Side-chain replacements in a nanobody against a beta-microseminoprotein-like protein

The target was a beta-microseminoprotein-like protein from feather stars (Comatulida), possibly a single domain of it. Its site spanned strands and loops bearing aromatic, aliphatic and charged side chains.

Target sequence: MQPLIHIFFLLSVAEFTTSSNCWFSKGPCVNGKKEYRVGGRWRVRYDDHCEDCTCVKSGFACCPIPYPVDIPKSCAAIFDDKKCKYHVVRRDKPCIPCSRPVSYIG

Starting nanobody: EVQLVESGGGLVQPGGSLRLSCAASDYISSFRSIGWYRQAPGKGREFVAAIIGGGLLIYADSVKGRFTISRDNSKNTVYLQMNSLRAEDTAVYYCAAREYGSGPEPYWGQGTQVTVSS

The predicted pose of the binder on its target:
């Protein structure tokens, strides 16, 4: 019984540990004063990024929303904090999307 | 405790350039985010630019194409190159950093004044 619980817990943690730039906090699942049960999800909004958090048995894990990587020097990422989205645009003409494919991680 | 010290502010004419520096007391590569905010008199603090995650550079819409954020890990310093400055860019500029696993509140520097005036 205990070994199966540990296996299931480790499988959940393994998914967490393979994610780039995610972080984990031991202890109660809280966002400010709001408390969540295991399986609860919430989003934390910052001016410069957003994170999606999930309550698990031993704490909670937060991962940044998918963000662009390897952006060409001719392009820039613009963050829309209201929609929690990145727009990758031409640096010289920011109304135009980046003309090169952009990879995302997260 | 993380300490952030800004420098490089000053008086500049419209269309001019300034480069701000933020020296950190801890390795800047270890921060979840580090970047710049600004506050004009009588207004709230607004986001300018940041480096997040694995090195993503992000900008507010108001500064895109004019400002460039960068870092030098060997000097433990983040830079904000400000070009084509306008009167609207006049503000106190703050460096801010967030650590992994800490709460949502950033560490703030003391700020450096940028004034764009004829």
């Amino acid at each position: 019984m205990q070994p199966l619980i540990h296996i299931f817990f480790l499988l959940s943690v393994a998914e967490f540990t393979t994610s780039s730039n995610c972080w984990f906090s031991k202890g109660p699942c809280v966002n400010g004063k709001k408390e969540y049960r295991v399986g609860g999800r919430w989003r934390v909004r910052y001016d410069d990024h957003c994170e999606d958090c999930t309550c698990v048995k031993s704490g909670f894990a937060c991962c940044p929303i998918p963000y662009p990587v390897d952006i060409p020097k001719s392009c820039a990422a613009i963050f829309d904090d209201k929609k929690c989205k990145y727009h990758v645009v031409r640096r010289d003409k920011p109304c135009i999307p980046c003309s090169r494919p952009v990879s995302y991680i997260g | 405790e993380v300490q952030l010290v800004e420098s490089g502010g000053g008086l500049v004419q419209p269309g001019g350039s300034l480069r701000l520096s933020c020296a950190a007391s801890d390795y800047i590569s270890s921060f979840r985010s580090i970047g710049w905010y600004r506050q004009a008199p009588g207004k709230g603090r607004e986001f300018v630019a940041a480096i997040i995650g694995g090195g993503l550079l992000i900008y507010a819409d108001s500064v895109k194409g004019r400002f460039t954020i960068s870092r030098d890990n060997s000097k433990n310093t983040v830079y904000l190159q400000m070009n084509s400055l306008r009167a609207e860019d006049t503000a106190v500029y703050y460096c801010a950093a967030r650590e992994y696993g800490s709460g949502p509140e950033p560490y703030w520097g003391q700020g450096t004044q940028v004034t764009v005036s004829s």

The 118-residue nanobody began without a reliable pose on the target. Numbering runs sequentially along each chain and follows no antibody scheme. All structures and binding outcomes were computed, and none was measured.

Trial 1 made E99→R in the binder's CDR3, where the glutamate had no assignable contacts. In this model, the replacement appeared to leave the binder better at binding, and it was kept. The complex now had a defined pose, but R99 made no steady target contact, so the contacts did not explain the gain.

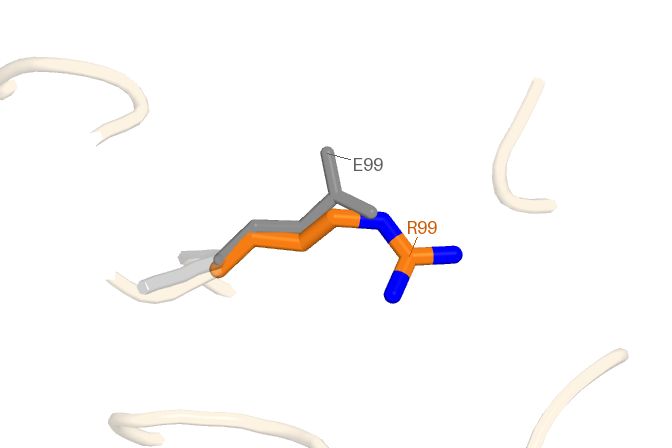
E99→R, with the old side chain gray and the new one orange; target residues, blue in these close-ups, are too distant to appear. Only one of the repeated predictions is pictured each time, with dashes for its possible hydrogen bonds; the discussion ignores those that don't recur across predictions.

Trial 2 combined S33→T/R98→L. S33 in CDR1 had hydrogen-bonded to target D48, while R98 in CDR3 had formed a salt bridge with it and rested against target Y46. The variant was predicted to engage the target far less tightly than the running best. No reliable pose remained. Leucine cannot pair with a carboxylate, a plausible cause, though the threonine may also have contributed.

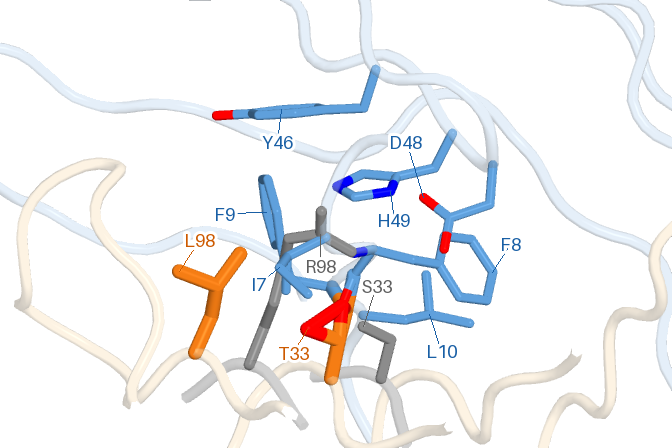
S33→T/R98→L, with target residues including Y46, D48 and H49.

Trial 3 tested S29→Q/I52→T. S29 in CDR1 had no lasting contact, and I52 in CDR2 lay against target D48. Following these replacements, the modelled complex was less stable, and its pose became uncertain. The smaller, polar threonine may have weakened the packing, but the two effects could not be separated.

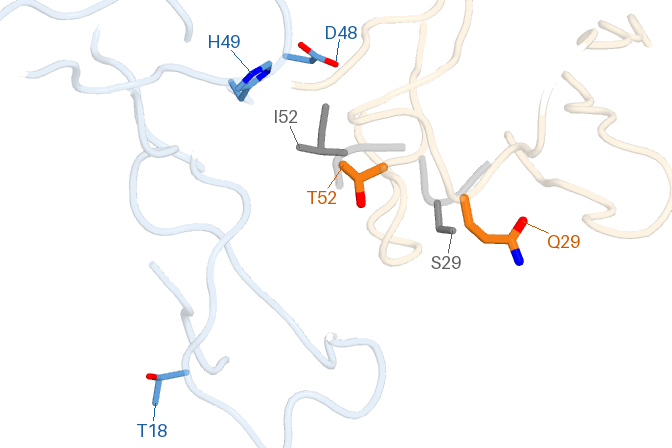
S29→Q/I52→T, with target T18, D48 and H49.

Trial 4 made R32→E in CDR1. The arginine had packed against and hydrogen-bonded to target Y46 and H49, and formed a salt bridge with target E51. The replacement appeared to leave the binder worse at binding in the model. No dependable pose emerged, probably because the charge reversal turned attraction to E51 into repulsion.

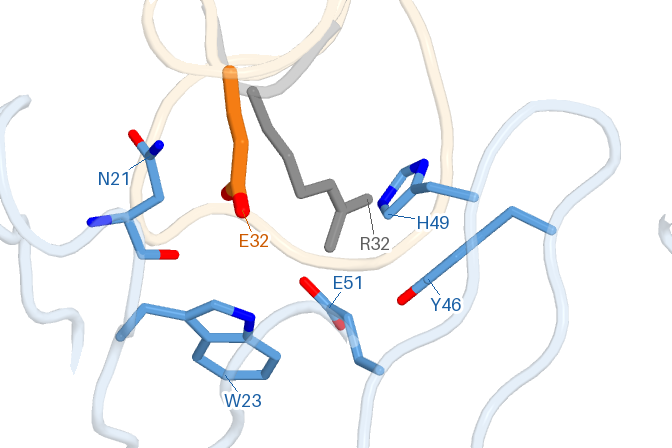
R32→E laid onto the earlier pose, with target N21, W23, Y46, H49 and E51.

Trial 5 made G53→L in CDR2, where the glycine had only grazed target N21. This binder was predicted to engage the target far more tightly and became the running best. L53 packed against target N21, P64 and Y67. Elsewhere, binder Y37 gained a hydrogen bond to target D47, and binder I52 reached target Y86. The leucine likely filled space that glycine had left empty, settling the surrounding interface.

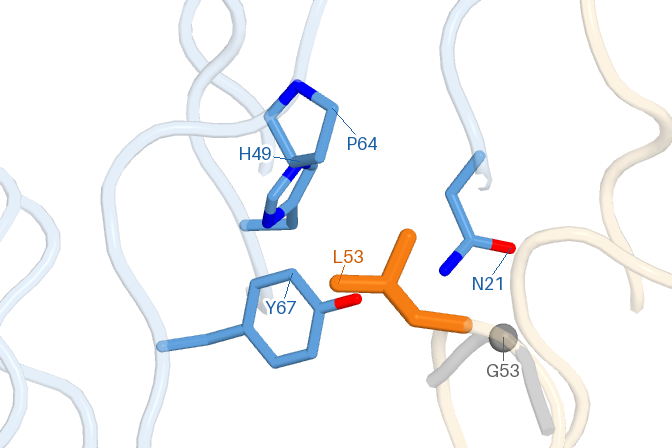
G53→L, with target N21, H49, P64 and Y67.

Trial 6 tested S33→E, changing the hydroxyl that bonded to target D48. Following the replacement, the computed complex was less stable. E33 put its negative charge against D48, and repulsion probably disturbed the fit. Binder A50 lost contact with target D48, I52 with target Y86, and Y59 lost its backbone hydrogen bond to target F79.

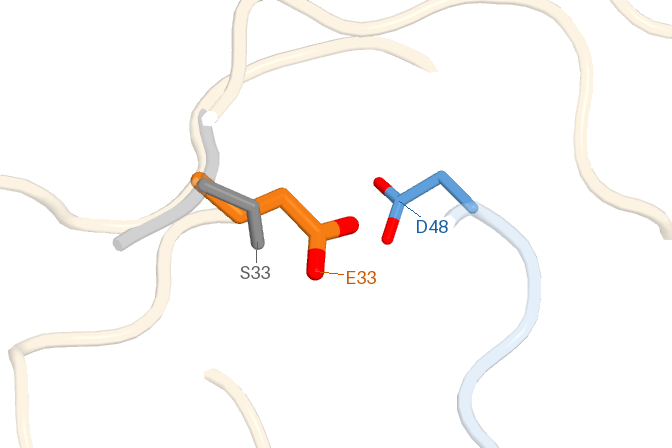
S33→E, with target D48.

Trial 7 combined S33→Y/L56→I. S33 had bonded to target D48, and L56 in CDR2 had nestled against target Y67, P68 and Y86. In this model, the pair appeared to leave the binder much worse at binding. Y33 lay against target H49, and I56 against target P68 and V69. Binder Y37 switched from target D47 to D48, while binder A50 and I52 lost D48. Either the bulky ring or the altered branching could have shifted the interface.

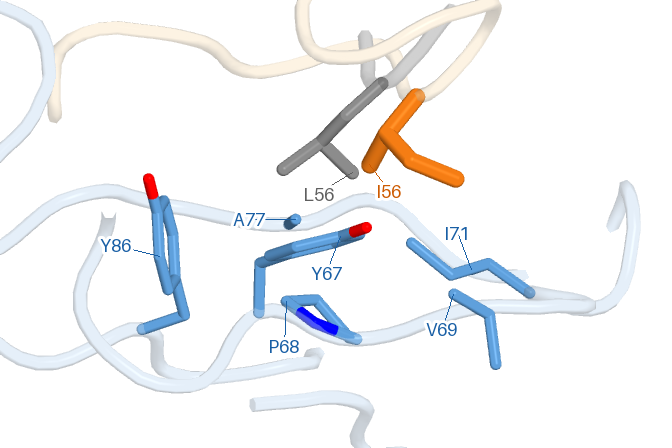
L56→I, with target residues including Y67, P68, V69 and Y86.

Trial 8 made L56→R alone, at the leucine touching target Y67, P68 and Y86. The variant was predicted to engage the target far less tightly than the running best. It had no trustworthy pose. A long, charged side chain probably suited this largely nonpolar patch poorly.

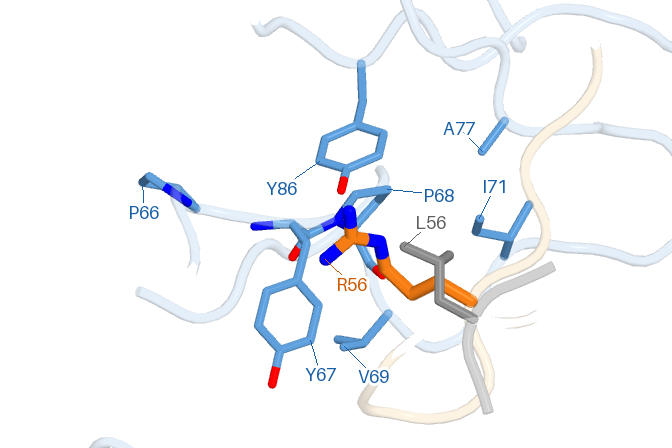
L56→R laid onto the earlier pose, with target residues including Y67, P68 and Y86.

Trial 9 made I58→F in CDR2, where the isoleucine had packed against target D48, F79 and Y86. Following the replacement, the modelled complex was much less stable, with no settled pose. Both side chains are hydrophobic, so the rigid ring's size or shape was the likely problem.

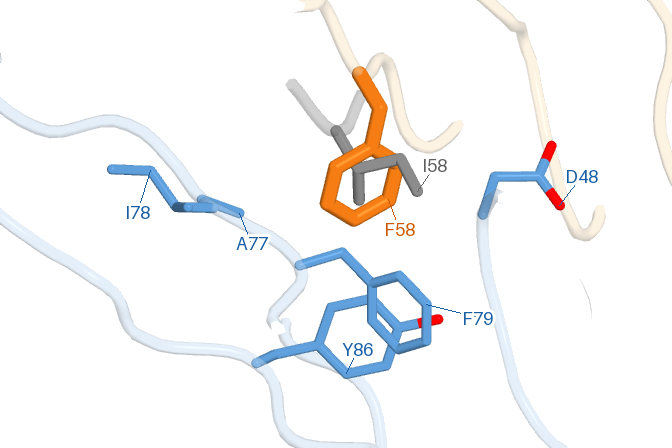
I58→F, with target residues including D48, F79 and Y86.

Trial 10 made S102→G in CDR3, where the serine had just brushed target Y46. In this model, the binder appeared no better or worse at binding, and the serine stayed. G102 had no steady contact, suggesting that the serine had contributed little.

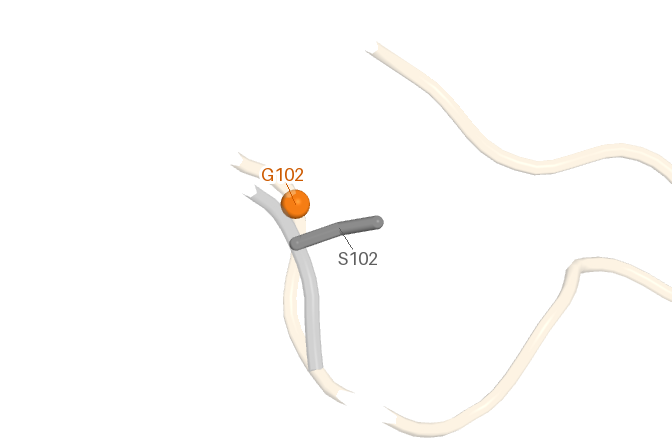
S102→G, with no target residue near enough to draw.

Trial 11 tested A50→N in CDR2, where the alanine had sat against target D48. This binder was predicted to engage the target less tightly than the running best. N50 kept that contact and added a hydrogen bond to D48, but binder S33 lost its own. The new bond apparently displaced an existing one, perhaps through crowding.

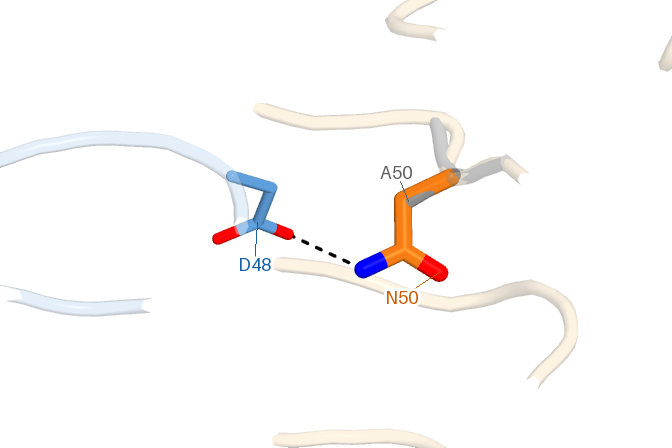
A50→N, with target D48.

Trial 12 combined S102→L/P106→Y in CDR3. S102 had skimmed target Y46, and P106 had no persistent contact. Following these replacements, the computed complex was more stable, and both were carried forward. L102 packed against target W23, V44 and F60, while Y106 only grazed target Y46 and D47. Binder G101 gained a backbone hydrogen bond to target Y46, and binder Y100 lost a bond to target N21. Covering the hydrophobic patch was a plausible benefit, though this trial could not divide the credit.

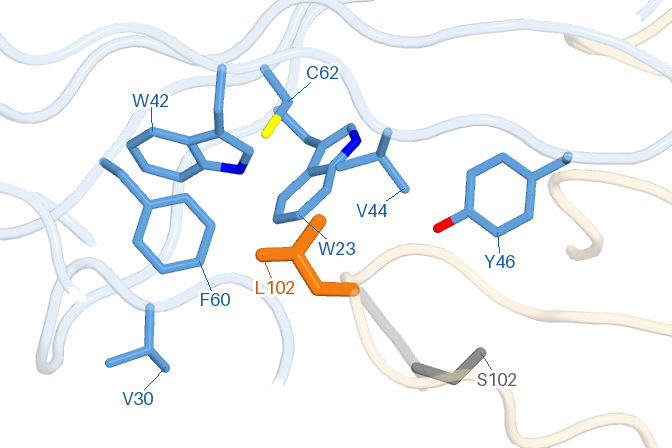
S102→L, with the old binder laid onto the new pose and target residues including W23, V44 and F60.

Trial 13 made I58→K, again at the isoleucine against target D48, F79 and Y86. In this model, it appeared to leave the binder much worse at binding, and no clear pose remained. Despite the nearby acid, lysine apparently could not replace compact nonpolar packing. Together with the phenylalanine result, this suggested that both shape and polarity mattered.

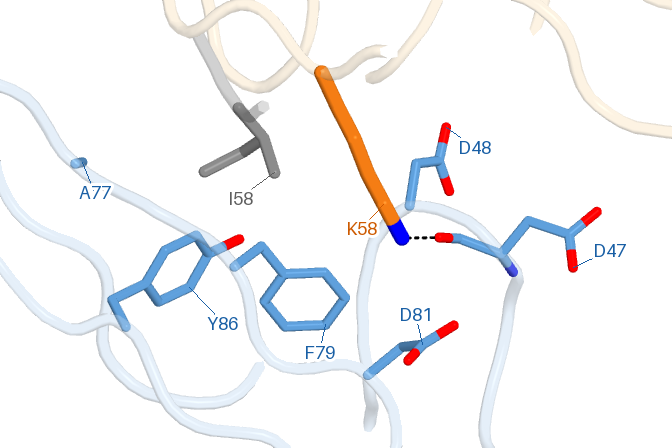
I58→K, with target residues including D47, D48, F79 and Y86.

Trial 14 made Y106→N, at the tyrosine lightly touching target Y46 and D47. The variant was predicted to engage the target about as tightly as the running best, which kept its tyrosine. N106 made no steady contact. The ring thus seemed dispensable, pointing to L102 as the likelier source of the gain in trial 12.

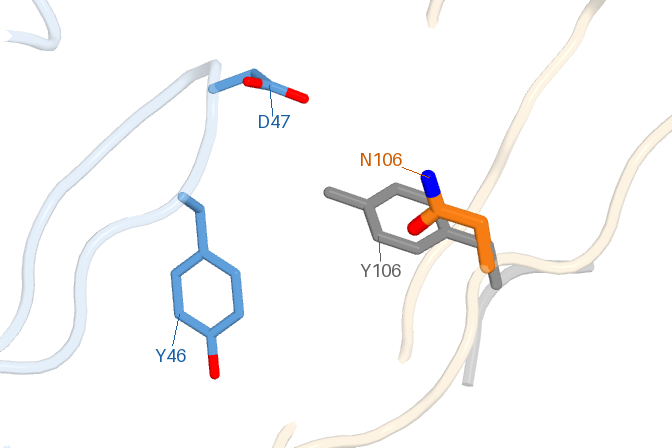
Y106→N, with target Y46 and D47.

Trial 15 combined L56→W/L102→F. L56 had touched target Y67, P68 and Y86, and L102 target W23, V44 and F60. Following these replacements, the modelled complex was far less stable. W56 lay against target Y67 and V69, and F102 scarcely reached target W23. Binder I52 and G101 lost contacts, while new ones formed with target R91. The larger rings probably fitted poorly, although neither was tested alone.

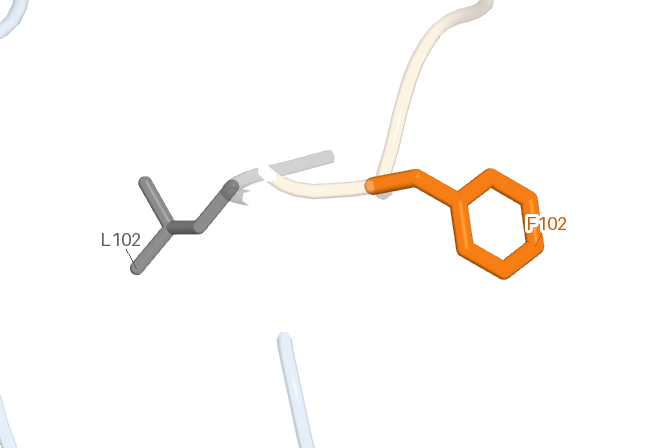
L102→F, with the old binder laid onto the new pose and no target residue near enough to draw.

Trial 16 tested I52→L/L57→Y in CDR2. I52 had packed against target D48, H49 and Y86, while L57 had barely reached target A77. In this model, the pair appeared to leave the binder worse at binding. L52 kept D48 and H49 but missed Y86, and Y57 remained marginal. Binder Y37, A50 and Y100 also lost contacts. Altered branching at 52 may have loosened the fit, but the tyrosine could not be excluded.

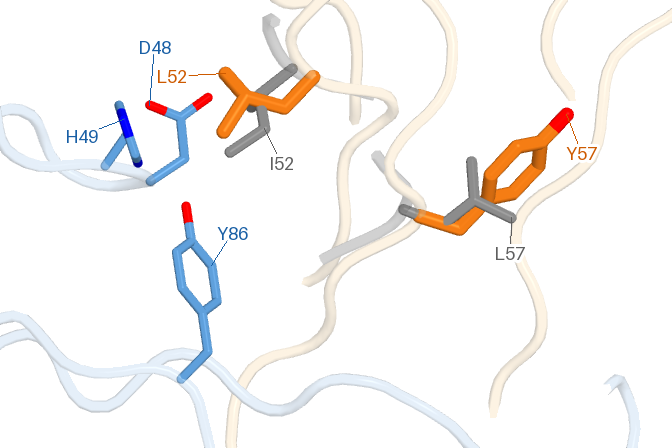
I52→L/L57→Y, with target D48, H49 and Y86.

The best design overall came from trial 12 and carried G53→L/E99→R/S102→L/P106→Y. It had a confidently modelled interface and was predicted to bind far better than the start.

Final nanobody: EVQLVESGGGLVQPGGSLRLSCAASDYISSFRSIGWYRQAPGKGREFVAAIILGGLLIYADSVKGRFTISRDNSKNTVYLQMNSLRAEDTAVYYCAARRYGLGPEYYWGQGTQVTVSS

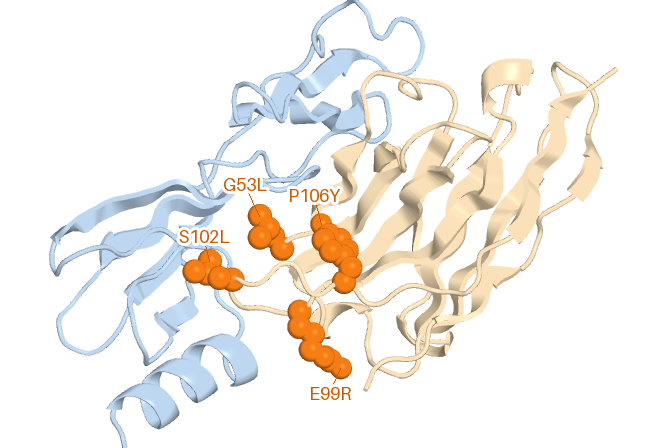
The final complex, with the target pale blue, the binder pale orange and side chains that differ from the start as orange spheres.

The predictions favored a binder that met the target's acids with complementary partners: R32 for target E51, a small S33 hydroxyl and R98 for target D48, and framework Y37 for target D47. A compact A50 sat beside D48, and Y59 paired its backbone with target A77 and F79.

They also favored closely fitting aliphatic side chains: L53 against target P64 and Y67, I52, L56 and I58 around target Y86, and L102 on target W23, V44 and F60. Arginine was preferred to glutamate at binder position 99 without an evident contact, while position 106 seemed permissive. The changes to avoid, by these predictions, were acids at 32 or 33, asparagine at 50, positive charges at 56 or 58, and phenylalanine at 58. Rings at 33, 56 or 102, replacement of I52 and loss of R98 also looked unfavorable, though only in combination with other replacements.